Scientist: The target is the PRD domain of GlcT from Staphylococcus epidermidis: LGEDHVVQAVIESVNIINESGLITDDKNLVVALTDHIIYAYKRLKQHQMITNPFVIETKHLYSNAYNVARKVIDKLNKTLDVHFPEDEIGFIALHIASNSEKLSIH

The starting design is a 69-residue minibinder: SGLTVPELVAEAFRVLDEVGAGQDPKMQRTAAAGKSVVVSLAQKADDPPAALERLIPRLRPFLEQVRRQ

Backbone model:
């Protein structure tokens, strides 16, 4: 694949989440986030990024998850020489936060 | 809007159900995560009706964007 460096960069960036301590031993989340970010990268290259309606609320409700997600995106931007919009930080933060809160009623 | 908190939650959930209605696992996860945001606003915001009324208008444009994909 011409995308091996992208996959490696994503794996390295997602490790920031593991090191943060917000999520422990959740291999399903790591796989889901890796897949999400690879897809988001493809959409970014095609100029088809989706806006995130929850950014404001995510920053306030889940500030720790948002800060970790920002670190992930900052590393990806540097490694891949791209510029993900803040909307993507919000999506990653949402997934971190929702997997930190068990949703028994959802 | 005059809606109660439960009515606002139901309205938000209705739109998010449509976001997750397709076969895209990423949108299904996003819809589920969005419902968690809605519940958190209902439970933890200083003014839950106002917080929900600020969020809900952003959900329909998001749904339309998802549908165009």
């Amino acid at each position: 694949l011409g995308e091996d460096h992208v996959v490696q960069a994503v794996i390295e960036s997602v490790n920031i989440i593991n090191e943060s301590g917000l999520i422990t031993d959740d291999k399903n989340l790591v796989v889901a986030l890796t897949d999400h970010i690879i897809y988001a990268y493809k959409r970014l290259k095609q100029h088809q990024m989706i806006t995130n309606p929850f950014v404001i609320e995510t920053k306030h409700l889940y500030s720790n998850a948002y800060n970790v997600a920002r670190k992930v995106i900052d590393k990806l931007n540097k490694t891949l020489d791209v510029h993900f919009p803040e909307d993507e930080i919000g999506f990653i933060a949402l997934h971190i936060a929702s997997n930190s809160e068990k949703l028994s009623i959802h | 809007s005059g809606l109660t908190v439960p009515e606002l939650v139901a309205e938000a959930f209705r739109v998010l159900d449509e976001v997750g209605a397709g076969q895209d696992p990423k949108m299904q996860r996003t819809a589920a995560a969005g419902k968690s945001v809605v519940v958190s606003l209902a439970q933890k915001a200083d003014d839950p009706p106002a917080a929900l009324e600020r969020l809900i208008p952003r959900l329909r444009p998001f749904l339309e964007q998802v549908r165009r994909q």

What does the site look like?

Colleague: Binder helices 2 and 3 cover a hydrophobic patch formed by target I50, P53, F54, F91 and L94, with target D35, Y39, E57, L61 and Y62 also in contact. Every structure and outcome here is a prediction, and nothing rests on measured binding.

Scientist: The first step is S40D in helix 2, where the serine touches target L61 and hydrogen-bonds to Y62. What happens?

Colleague: The modelled interface improves. Aspartate keeps both contacts and also packs against target Y62, as binder V37 now does. A closer fit around that tyrosine probably accounts for the gain. S40D enters the parent sequence, the best design so far, on which each step is built and against which it is judged.

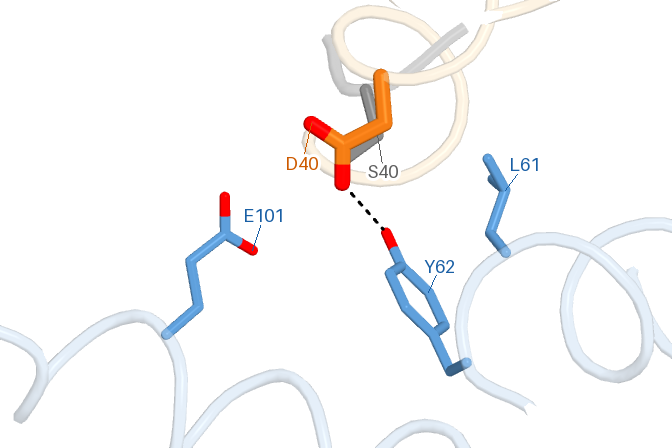
S40D is shown with the old side chain in gray, the new one in orange, and target L61, Y62 and E101 in blue. Each close-up shows one of several predicted models, with close polar atoms joined by dashes; the text follows the consensus of the predictions, so the two can differ.

Scientist: What about M27S, at a helix 2 methionine with no lasting target contact?

Colleague: It comes out behind in the prediction, so M27 stays. Serine makes no steady contact either, and binder Q65 loses a hydrogen bond to target T51. The contacts offer no direct explanation, though serine generally supports a helix less well than methionine.

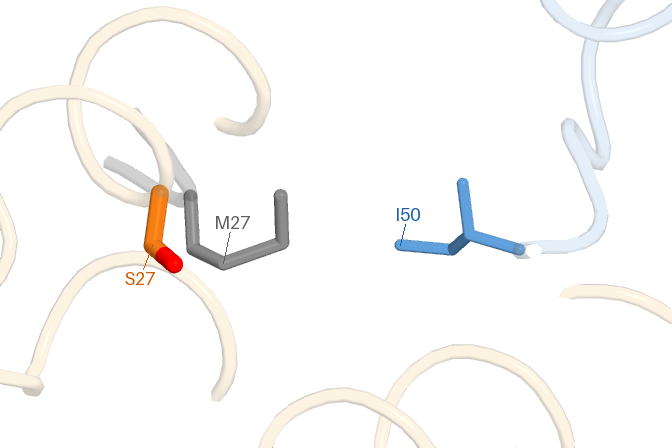
M27S is shown with target I50.

Scientist: Suppose D40E, L55Q and F62M go in together. D40 contacts target L61 and Y62. In helix 3, L55 lies against target F54 and E57, and F62 against target P53 and F91.

Colleague: The modelled interface deteriorates sharply, and none of the swaps is kept. The binder can no longer be placed reliably, so its new contacts are unknown. Changing two hydrophobic contacts and a hydrogen-bonding residue at once may undo the fit, but this step cannot apportion the blame.

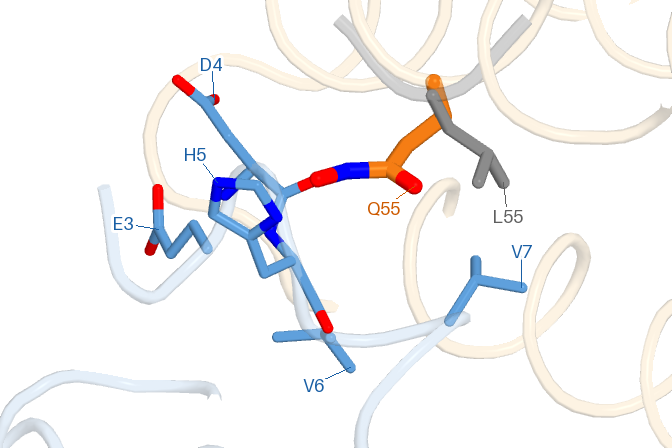
L55Q is shown with the old binder laid onto the new pose, alongside target E3, D4, H5, V6 and V7.

Scientist: In helix 3, Q65 touches target I50 and hydrogen-bonds to the backbone and side chain of T51. How does Q65N fare?

Colleague: This variant comes out behind in the prediction and is set aside. Asparagine only grazes target M49 and I50, and the hydrogen bonds disappear, although binder F62 picks up target T51. In this parent sequence, the shorter amide seems to fall short of the target loop.

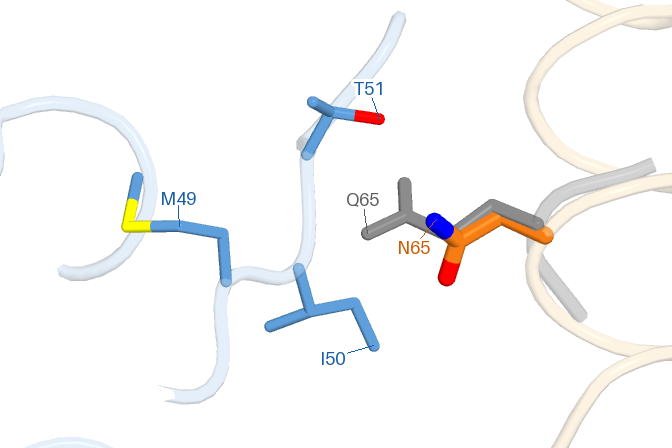
Q65N is shown beside target M49, I50 and T51.

Scientist: And A33K, where the helix 2 alanine rests on target L94?

Colleague: The modelled interface deteriorates, so alanine remains. Lysine hydrogen-bonds to target H95 but gives up the L94 contact. Binder V37, R58 and F62 also lose their packing on target E57, P53 and F91, respectively. A long, charged side chain may wedge apart surfaces that a methyl group lets meet.

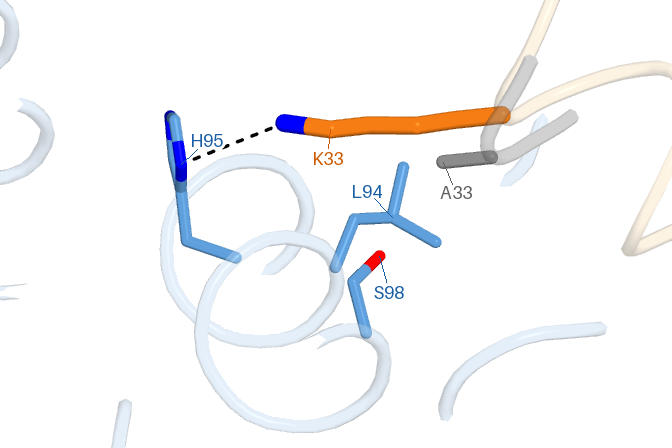
A33K is shown with target L94, H95 and S98.

Scientist: R29, also in helix 2, just brushes target H95. What does R29N do?

Colleague: The prediction is about level, and the parent sequence keeps arginine. Asparagine has no steady partner. Binder K26 and Q69 gain hydrogen bonds to the target's D35 backbone and R43, while binder A33 and F62 lose their packing on target L94 and F91. These shifts may offset one another.

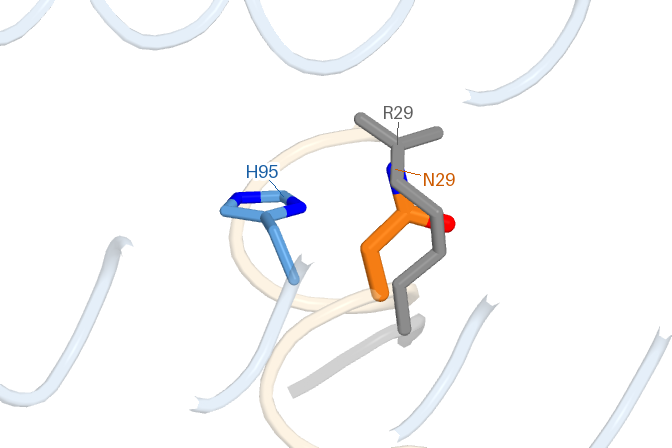
R29N is shown with target H95.

Scientist: What of S36R, at a helix 2 serine in light contact with target Y62?

Colleague: It comes out slightly ahead in the prediction and is carried forward. Arginine also only skims target Y62, so the contacts don't explain the small gain. Its greater helix propensity, or an attraction to nearby target E101, might contribute.

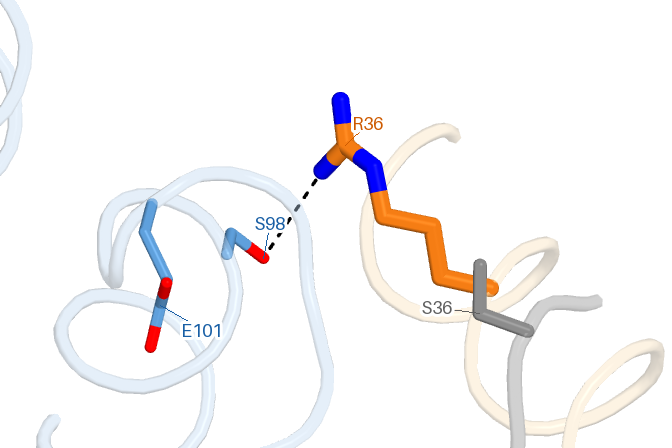
S36R is shown with target S98 and E101.

Scientist: Now take K26S, T30I and Q65N together. In helix 2, K26 lies against target D35 and Y39, and T30 against target F91. Q65 touches target I50 and hydrogen-bonds to the T51 backbone.

Colleague: With this combination the modelled interface improves, and all three swaps join the parent sequence. S26 makes only glancing contacts, I30 packs against target F91, L94 and H95, and N65 this time keeps the glutamine's contacts. Binder L16, K44 and V66 gain packing on target F54, H106 and I50, respectively. Isoleucine plausibly suits the hydrophobic patch better than threonine, but its share is not isolated.

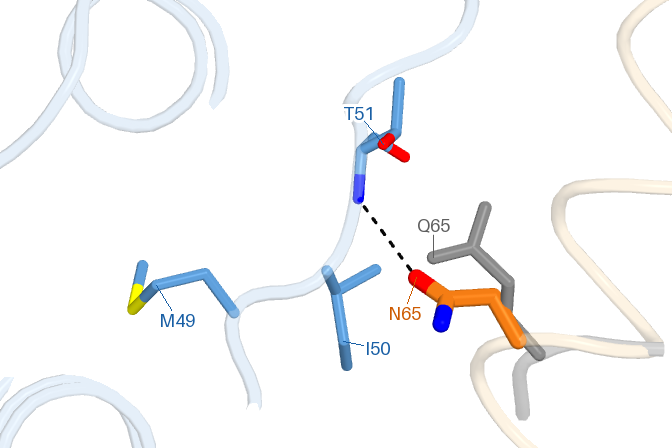
Q65N, one swap of the three, is shown with target M49, I50 and T51.

Scientist: So K44 in helix 2 now leans on target H106. What follows from K44S?

Colleague: Little changes overall, and lysine stays. Serine loses that contact and binder D40 stops packing on target Y62, while binder S26, M27 and R29 settle against target D35, F91 and V31. The lysine's contact appears dispensable.

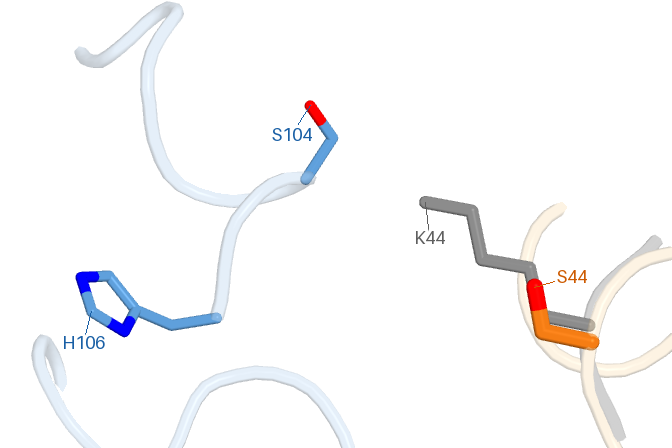
K44S is shown with target S104 and H106.

Scientist: How about V66L in helix 3, where valine touches target I50?

Colleague: The two are about even in the prediction, so valine is retained. Leucine still meets target I50. Binder D24 and R36 gain hydrogen bonds to target Y39 and S98, but binder N65 and Q69 lose target I50, and binder L16 loses target F54. The extra bulk seems merely to redistribute contacts.

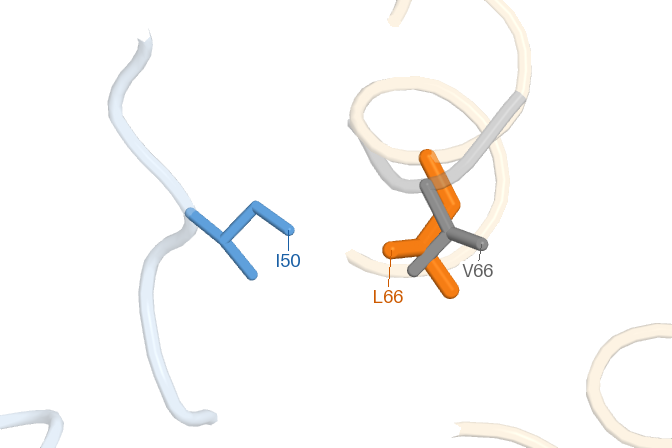
V66L is shown beside target I50.

Scientist: What does L55Q do by itself? The helix 3 leucine sits against target F54 and E57.

Colleague: It comes out far behind in the prediction and is dropped. Glutamine still touches target F54 and hydrogen-bonds to the P53 backbone, but it leaves E57, and binder R58 loses its own bond to that backbone. The likely cost is placing a polar amide where leucine covers an aromatic ring. This swap could also explain much of the earlier loss alongside D40E and F62M.

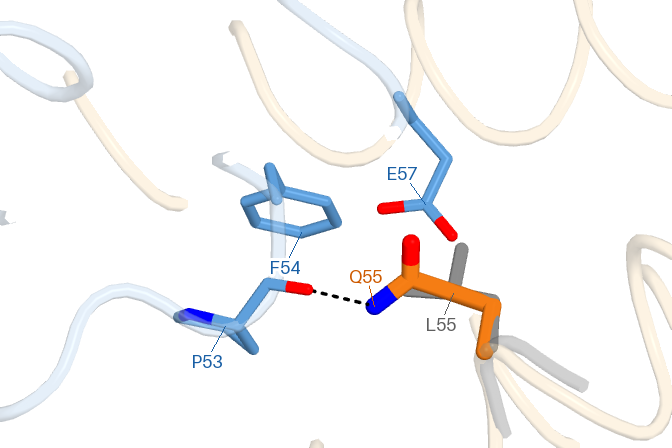
L55Q is shown with target P53, F54 and E57.

Scientist: R58 in helix 3 packs against target P53, hydrogen-bonds to its backbone and forms a salt bridge with target E57. What happens with R58K?

Colleague: The modelled interface holds roughly steady, and the parent sequence is unchanged. Lysine reproduces those interactions, with some contacts traded elsewhere. A long, positive side chain of either kind seems to serve.

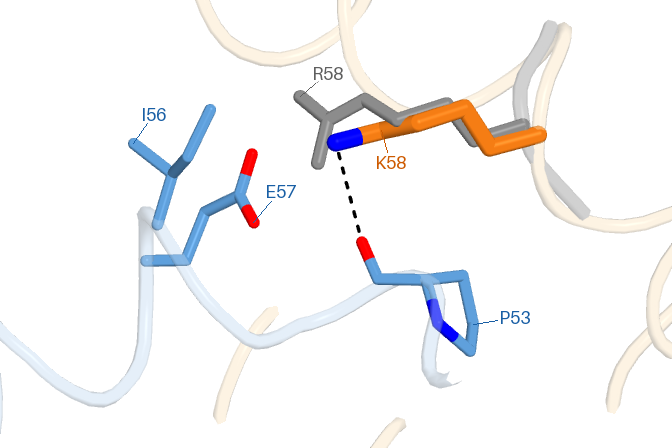
R58K is shown with target P53, I56 and E57.

Scientist: And reversing an earlier swap with N65Q? The asparagine touches target I50 and hydrogen-bonds to the T51 backbone.

Colleague: It makes no clear difference to the prediction, so N65 stays. Glutamine keeps those contacts and adds packing and a side-chain hydrogen bond to target T51, while binder V66 and Q69 lose their packing on target I50 and Q48. Asparagine already reaches the loop in this background, which may be why length matters less than before.

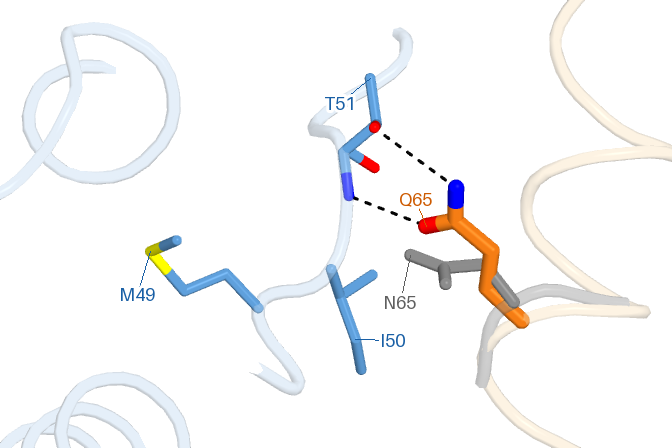
N65Q is shown with target M49, I50 and T51.

Scientist: Consider M27I, R58K and F62M together. M27 now touches target I50, R58 engages target P53 and E57, and F62 lies against target I50, P53 and F91.

Colleague: Here the modelled interface deteriorates, and none is kept. I27 only grazes target R43 and I50, while K58 and M62 retain their predecessors' partners. Among other shifts, binder L16 and I30 lose target F54 and L94. Since R58K alone is about neutral, suspicion falls on the shorter, branched residue at 27 or the missing ring at 62, though the two cannot be separated.

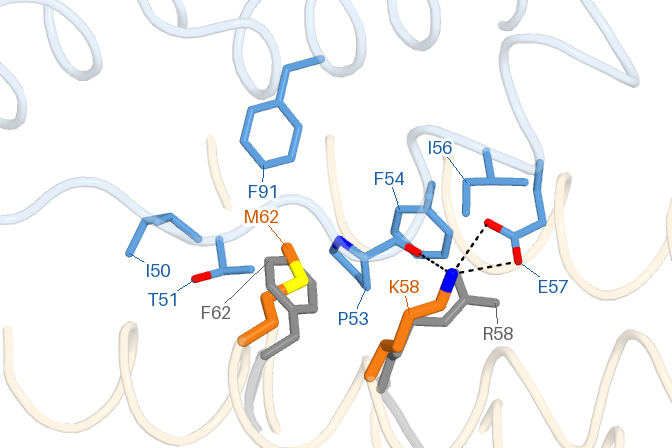
F62M and R58K are shown with target I50, T51, P53, F54, I56, E57 and F91.

Scientist: Which design is best overall?

Colleague: The one carrying K26S, T30I, S36R, S40D and Q65N comes out far ahead of the start in the prediction, with a confidently modelled interface. Its sequence is: SGLTVPELVAEAFRVLDEVGAGQDPSMQRIAAAGKRVVVDLAQKADDPPAALERLIPRLRPFLENVRRQ

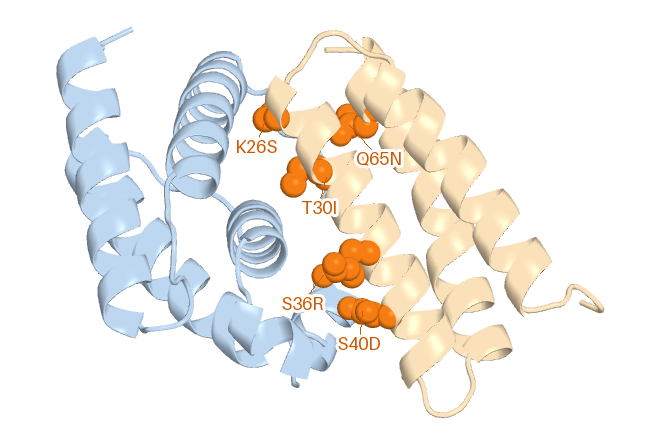
The whole complex is shown with the target in pale blue, the binder in pale orange, and side chains that differ from the start as orange spheres.

Scientist: What does this target want from a binder?

Colleague: The predictions favor a hydrophobic center. Binder L16, V37, L55 and L59 cover target F54, binder F62 spans target I50, P53 and F91, and binder I30 and A33 meet target L94. The clearest cases are leucine at 55 and a small residue at 33, while support for I30 and F62 comes only from combined swaps.

Around that center, they favor aspartate at binder position 40 against target Y62, arginine or lysine at 58 for target E57, and an amide at 65 that reaches the target's T51 backbone. Methionine is preferred to serine at 27, arginine at 36 helps slightly, and 29, 44 and 66 tolerate the swaps tried. They disfavor glutamine at 55 and lysine at 33, where a new hydrogen bond apparently fails to repay the disturbed hydrophobic packing.